# A nanobody against a redoxin domain-containing protein

The target is a redoxin domain-containing protein from Eisenbacteria bacterium.

Target sequence: MKRLDGWRAPALLALLAMASIGAGPRAPTITASRWFNSVPLTADKLQGKVRLVEFWAFECINCARTIPAMRALHERFAGPDVVVIGVHTPELKAERDPLKVAEAIKKYEIRYPVAIDNDHSIWRAFDNRYWPALYVVDRHGVVRHVHEGELHQGTPEWDALLDLVDRLRREPA

Starting nanobody, numbered sequentially along the chain: QVQLVESGGGLVQAEGSLRLSCLVSGDFYNALTLGWYRQAPGKQREFVARINSLGITNYADSVRGRFTISKDNSKKTLYLQMGSLQPEDTAVYYCRLGLLRSYWGQGTQVTVSS

A model of the two together, with the target as the first chain:
């Protein structure tokens, strides 16, 4: 009579890798009545993309000083994996005029998509408090970094931002 | 809702060391800049050190080389390691979340005796 030792195969615990979607606040949907330089960028068009979302206004001096850096981000990264979006939120009454916004976009040679936020709904959804502010949103819609104030090429903050965007675009969708 | 709670203040002799902690609640800990400020009696609040979400640090000239800012994301805690303390470092130390936003702690007293 053969002695049987019960070998129990070790239970393979399949650890489901939960996406780290709680690492920061989730970016709200960007909904605007008017867009420049693109069709409306709906949630399906942004799905799986890294998003660089910058709040600006065309009479804002600190915003004007940031535009060269935003253009450089667009030239460097925009493509299938990364989108740069300007959100024009007026500070002054004159900044509500879409024709004047279009003139400023042309003057500053802004080529990235711009959403018009005349009612401040996008501003409030992001809980934004300042011009300019840049929100770096990962492929899963999580805000990974907020740059408050002017952004300048060649600073340590600029170099770290470039490295961040490169890392985020390489993360799984 | 954001809350910041400082701790680790106290009385220390000159040339001594102290570590301040700031426990941060809220969603923005990982995305915004964290900083330390201080206010001596009768003076304006002044910048001490900051660390952004990418690890970039900046220091006031008066503390550079003596103080080290760091953070522990798993504990949502900001630190200030203070070394070579002098009587002029005596102040209430405040934790801040954001550069342009104003989320402040209640402060912790540091007193450096000669």
């Amino acid at each position: 009579m053969k002695r049987l030792d019960g070998w129990r195969a070790p239970a393979l615990l399949a650890l489901l890798a939960m996406a780290s979607i709680g690492a920061g606040p989730r970016a709200p949907t960007i909904t605007a009545s008017r867009w420049f330089n693109s069709v409306p960028l709906t949630a399906d068009k942004l799905q799986g993309k890294v998003r660089l979302v910058e709040f600006w206004a065309f009479e804002c001096i600190n915003c004007a000083r940031t535009i060269p850096a935003m253009r450089a981000l667009h030239e460097r990264f925009a493509g299938p994996d990364v989108v740069v979006i300007g959100v024009h939120t007026p500070e002054l009454k004159a900044e509500r005029d879409p024709l004047k916004v279009a003139e400023a976009i042309k003057k500053y040679e802004i080529r990235y998509p711009v959403a018009i936020d005349n009612d401040h709904s996008i501003w409030r959804a992001f809980d934004n408090r300042y011009w300019p502010a840049l929100y770096v949103v990962d492929r899963h819609g999580v805000v990974r970094h907020v740059h408050e104030g002017e952004l300048h090429q060649g600073t340590p903050e600029w170099d770290a931002l470039l490295d961040l965007v490169d890392r985020l675009r390489r993360e799984p969708a | 809702q954001v809350q910041l709670v400082e701790s680790g203040g106290g009385l220390v002799q000159a040339e001594g060391s102290l570590r301040l902690s700031c426990l941060v609640s809220g969603d923005f800990y990982n995305a915004l800049t964290l900083g330390w400020y201080r206010q001596a009696p009768g003076k304006q609040r002044e910048f001490v050190a900051r660390i952004n979400s990418l690890g970039i640090t900046n220091y006031a000239d008066s503390v550079r080389g003596r103080f080290t800012i760091s953070k522990d994301n798993s504990k949502k805690t900001l630190y200030l390691q203070m070394g070579s303390l002098q009587p002029e470092d005596t102040a209430v130390y405040y934790c801040r979340l954001g550069l342009l936003r104003s989320y402040w702690g209640q402060g912790t007293q540091v007193t450096v005796s000669s």

Every structure and outcome here is a computational prediction, and none has been measured in the lab.

## The three loops and the target's strands

We begin with L32F, in the binder's CDR1, and predicted affinity is essentially unchanged. Leucine rests against target V146, whereas phenylalanine finds no lasting partner. The pose shifts, and binder L100 loses its backbone hydrogen bond to target Y130. Those contacts seem dispensable in the shifted pose. The starting design remains the current lead.

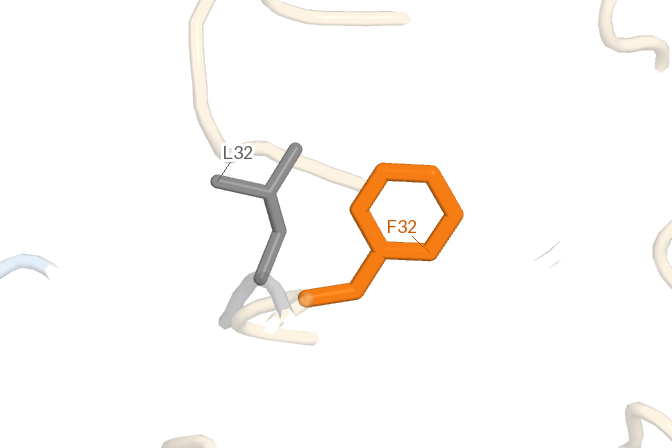
L32F, with the old binder laid onto the new pose and no target residue near enough to draw; close-ups show old side chains in gray, new ones in orange and target residues in blue. In every panel, a dashed line is a polar contact in that particular model; the text goes by what most predictions agree on, which may be fewer bonds.

In CDR3, R101Y lowers predicted affinity. The arginine lies against target R129 and hydrogen-bonds with D127, Y135 and E148. Tyrosine keeps only the R129 contact. Binder Y103 gains a hydrogen bond to R129, while L100 loses its bond to Y130. A rigid ring may fit poorly here, and we keep arginine.

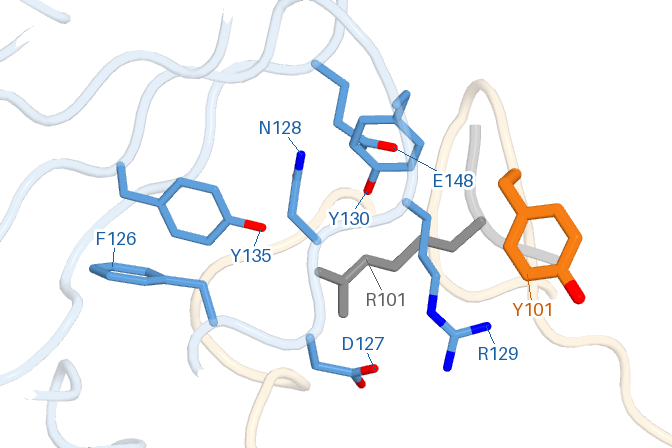
R101Y among target D127, R129, Y130, Y135 and E148.

With S53H, in CDR2, predicted affinity is far lower. The small serine hydrogen-bonds to H145 on a target strand, and the mutant has no reliable pose. Perhaps there is room for a hydroxyl here but not for an imidazole ring.

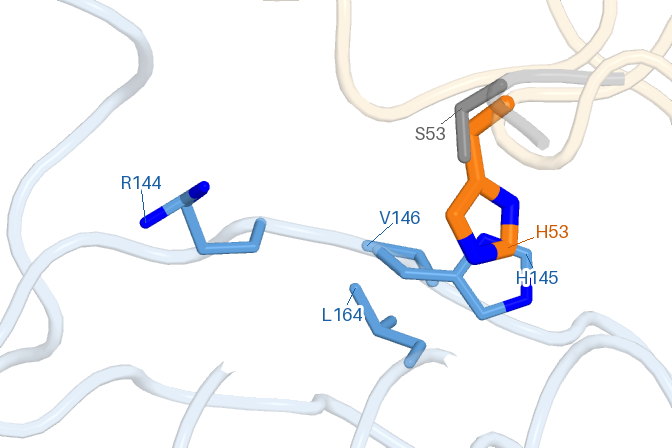
S53H laid onto the earlier design's pose, near target R144, H145 and V146.

Next door, L54H also gives much lower predicted affinity. Leucine sits between target H145 and the helix residues A160 and L164. The histidine mutant cannot be placed with confidence, plausibly because a polar ring suits this largely hydrophobic patch poorly. Both CDR2 residues stay as they were.

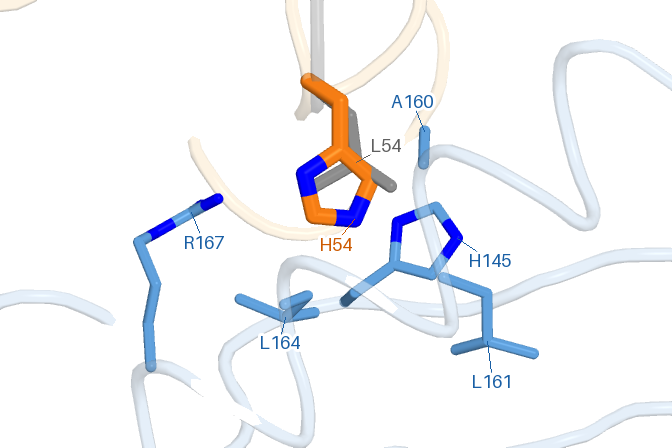
L54H laid onto the earlier design's pose, beside target H145, A160 and L164.

Back in CDR3, L100K leaves predicted affinity about the same. Like leucine, lysine leans on target Y130 and E148 and makes a backbone hydrogen bond to E148, although the bond to Y130 goes. Its hydrocarbon stem probably stands in for leucine, and its charge forms no salt bridge. The substitution is not adopted.

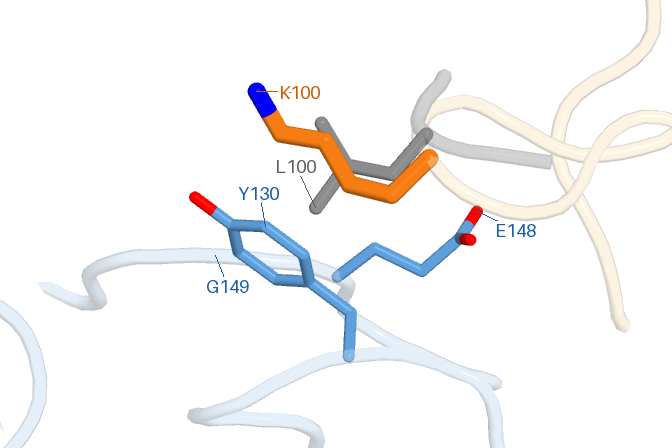
L100K with target Y130, E148 and G149.

Predicted affinity also holds level with R101T. Threonine gives up the arginine's hydrogen bonds and touches target Y130 instead. Elsewhere, binder F28 gains contact with Y135 and V143, Y103 bonds to R129, and D27 leaves P25. The current lead is unchanged, but arginine's network looks replaceable, so the tyrosine's trouble may have been its bulk.

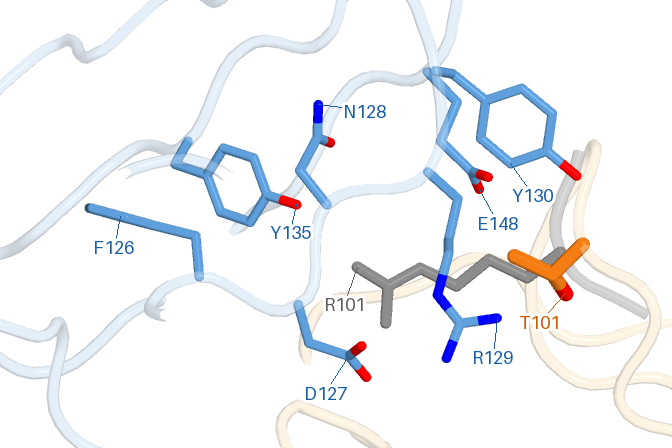
R101T among target D127, R129, Y130, Y135 and E148.

## Around target P25 and the helix at E157

The CDR1 substitution F28W raises predicted affinity. Phenylalanine touches only target P25, while tryptophan extends from P25 to Y135 and V146. The larger ring system probably covers more of this hydrophobic surface. Binder L100 loses its backbone bond to Y130, apparently an affordable loss. This mutant becomes the current lead.

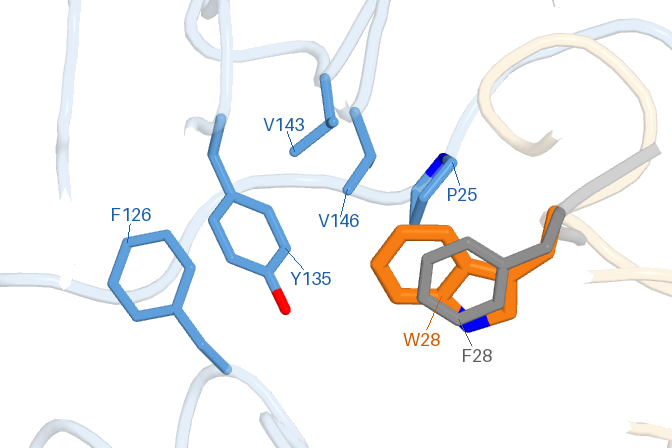
F28W beside target P25, Y135 and V146.

For I56A, in CDR2, predicted affinity is lower. Isoleucine rests on P156 and A160 of the target helix, and alanine makes no sustained contact. A methyl group is presumably too short to reach, so isoleucine stays.

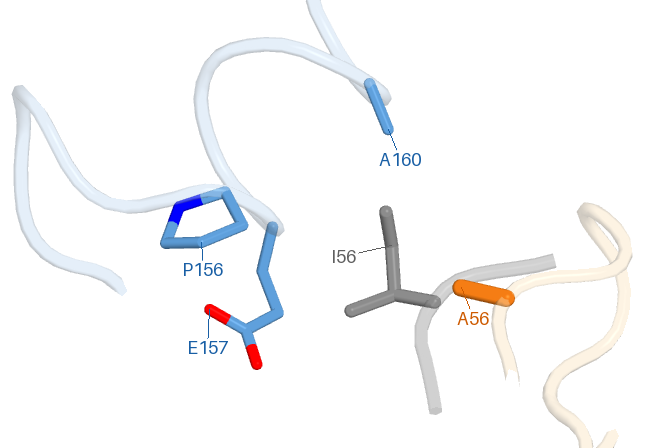
I56A facing target P156, E157 and A160.

The next mutant combines N52S and N58K in CDR2, and its predicted affinity is higher. Binder N52 only grazes target H145 and E157, and serine has no stable contact. N58 also just brushes E157, but lysine forms a salt bridge with it. Meanwhile, binder R101 gains packing and a salt bridge with target D127, and I56 leaves A160. Charge pairing is an attractive explanation, though neither substitution is tested alone. Both enter the current lead.

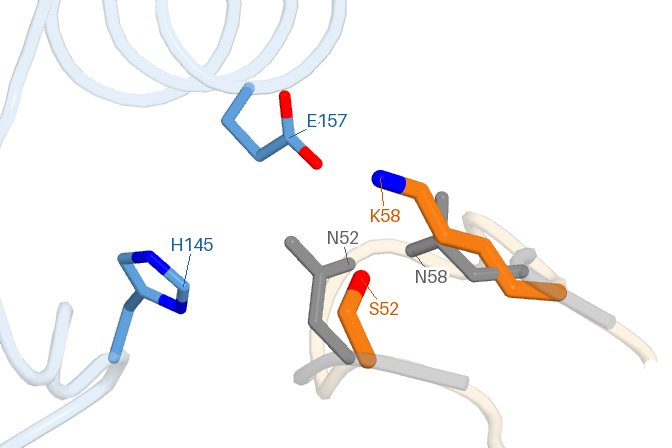
N52S and N58K with target H145 and E157.

Reverting with W28F on this background lowers predicted affinity. Both rings touch target P25 and V146, but only tryptophan reaches Y135. That supports the idea that its extra reach matters, and we retain it.

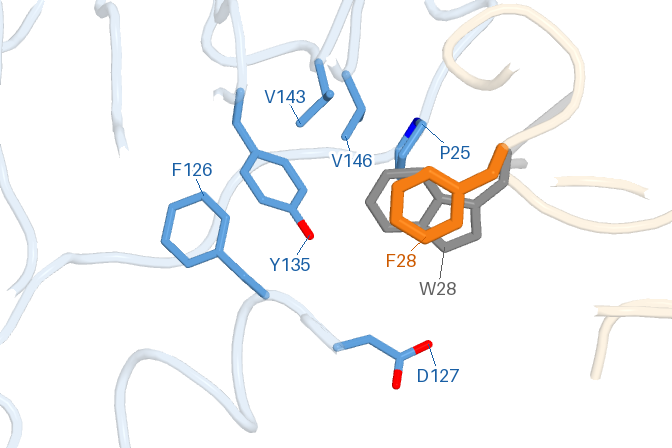
W28F near target P25, Y135 and V146.

## The V146 strand and the neighboring helix

Together, A31N and L32V in CDR1 send predicted affinity far lower. In the current lead, A31 nestles against target V143 and H145 and makes a backbone-to-backbone hydrogen bond with V146, which L32 also touches. The mutant yields no dependable pose. Asparagine may crowd this close approach, or valine may alter the loop, but we cannot separate the two. Neither is kept.

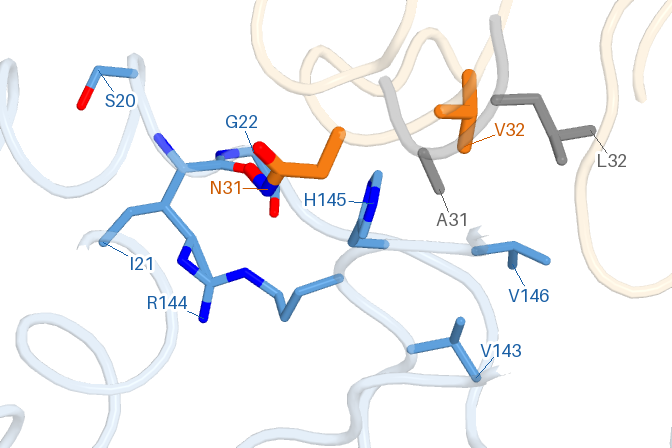
A31N and L32V with target V143, H145 and V146.

Predicted affinity is lower for L54P. Proline still meets target H145 and A160 but falls short of L164. Binder I56 trades contact with E157 for A160, and Y103 loses a hydrogen bond to D127. Proline also constrains the backbone. Taken with the histidine result, this suggests that the site prefers a nonpolar side chain with leucine's reach, and leucine stays.

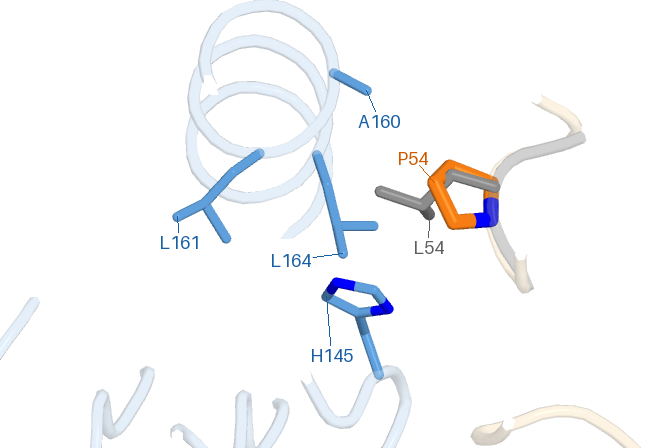
L54P against target H145, A160 and L164.

## Target E148 and the surface around Y135

With L100F, predicted affinity is higher. Phenylalanine has the same partners as leucine, touching target Y130 and E148 and keeping the backbone bond to E148. Binder A31 loses contact with H145. These contacts do not explain the gain, although a flat ring might lie against Y130 better than leucine or lysine does. We carry F100 into the current lead.

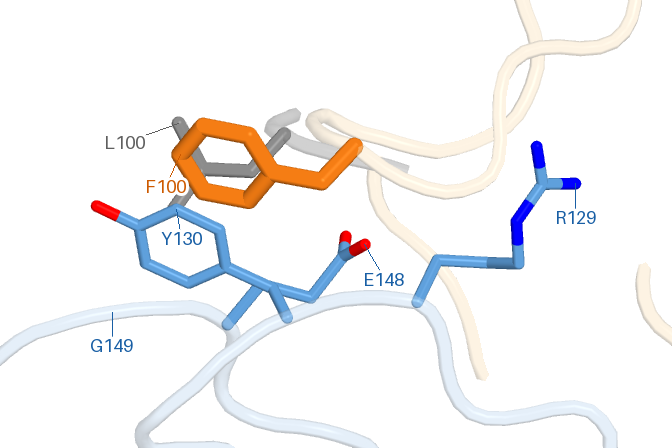
L100F beside target R129, Y130 and E148.

Trying W28F with F100 in place makes predicted affinity much lower. Tryptophan here spans target P25 and Y135, while phenylalanine holds only P25. Binder A31 regains H145, which evidently does not compensate. Tryptophan is now favored over phenylalanine on three backgrounds, and it stays.

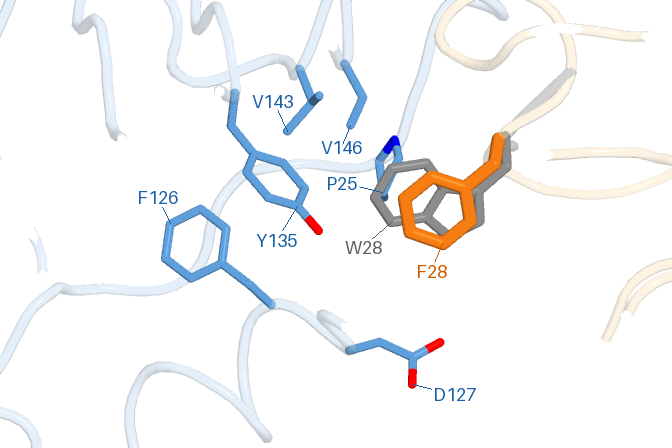
W28F with target P25, F126 and Y135.

In CDR3, G98N gives far lower predicted affinity. Glycine only skims target E148, yet the mutant has no convincing pose. Glycine may allow a backbone shape or a tight fit that its neighbors need to bond with E148, so even a residue with little contact can matter. We leave it in place.

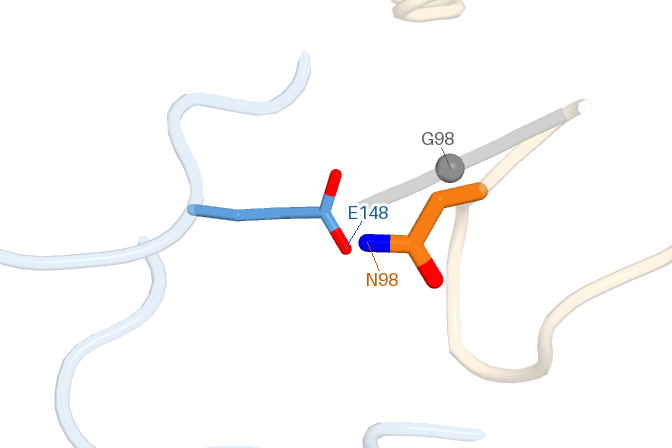
G98N laid onto the earlier design's pose, next to target E148.

R101S makes no appreciable difference to predicted affinity. Arginine has a salt bridge to target D127, hydrogen bonds to the D127 backbone and Y135, and contact with R129. Serine merely brushes R129. Binder F100 loses its backbone bond to E148, while W28 gains V143. As with threonine, a small polar residue is tolerated, perhaps because arginine's bonds barely repay the cost of shedding water. The current lead keeps arginine.

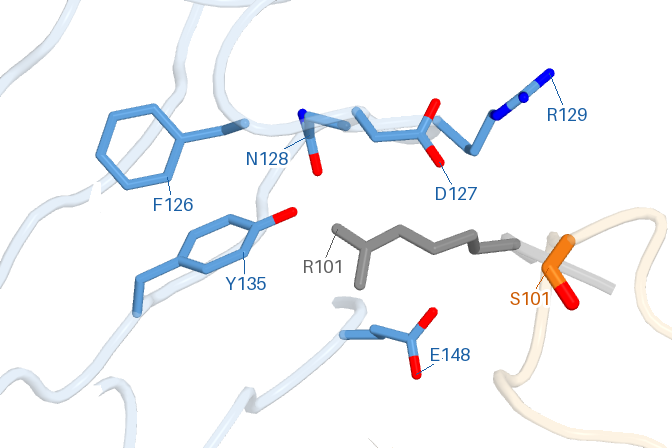
R101S among target D127, R129 and Y135.

Pairing W28Y in CDR1 with L99F in CDR3 leaves predicted affinity far lower. Tyrosine touches target P25 and V146 and hydrogen-bonds to the F126 backbone, but lacks tryptophan's contact with Y135. F99 preserves leucine's packing and backbone bond with E148. Losing Y135 echoes the W28F mutants, though L99F may contribute too. Neither substitution is adopted.

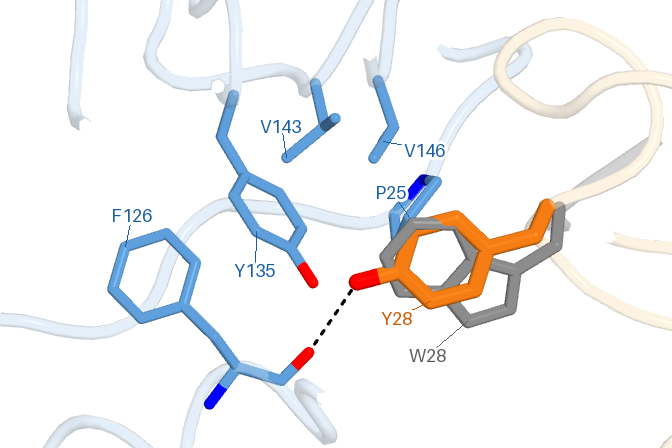
W28Y near target P25, F126, Y135 and V146.

## What this target wants

The best design carries F28W, N52S, N58K and L100F. Its predicted affinity is far higher than that of the starting nanobody, and its interface is modelled with confidence.

Final sequence: QVQLVESGGGLVQAEGSLRLSCLVSGDWYNALTLGWYRQAPGKQREFVARISSLGITKYADSVRGRFTISKDNSKKTLYLQMGSLQPEDTAVYYCRLGLFRSYWGQGTQVTVSS

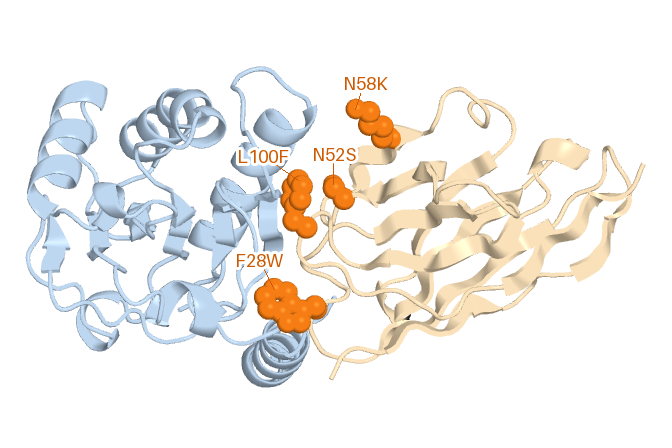
The whole final complex, with the target in pale blue, the binder in pale orange and side chains that differ from the start as orange spheres.

The predictions favor hydrophobic side chains arranged around backbone hydrogen bonds, from binder A31 to target V146 and from L99 and F100 to E148. The best-supported preference is tryptophan at binder position 28, spanning target P25 and Y135. Phenylalanine is favored at 100, beside Y130. Against the target helix, leucine at 54 reaches A160 and L164, and isoleucine at 56 reaches P156.

Small residues are favored at 53, where serine bonds to target H145, and at 98, where glycine sits near E148. Serine at 52 and lysine at 58 are supported only as a pair, and the lysine's salt bridge to E157 is not among the final model's main contacts. Position 101 is more permissive, accepting arginine, threonine or serine.

The predictions argue against smaller rings at 28, histidine at 53 or 54, proline at 54, alanine at 56, asparagine at 98 and tyrosine at 101. They also disfavor the pairs A31N with L32V and W28Y with L99F, without showing which member does the harm.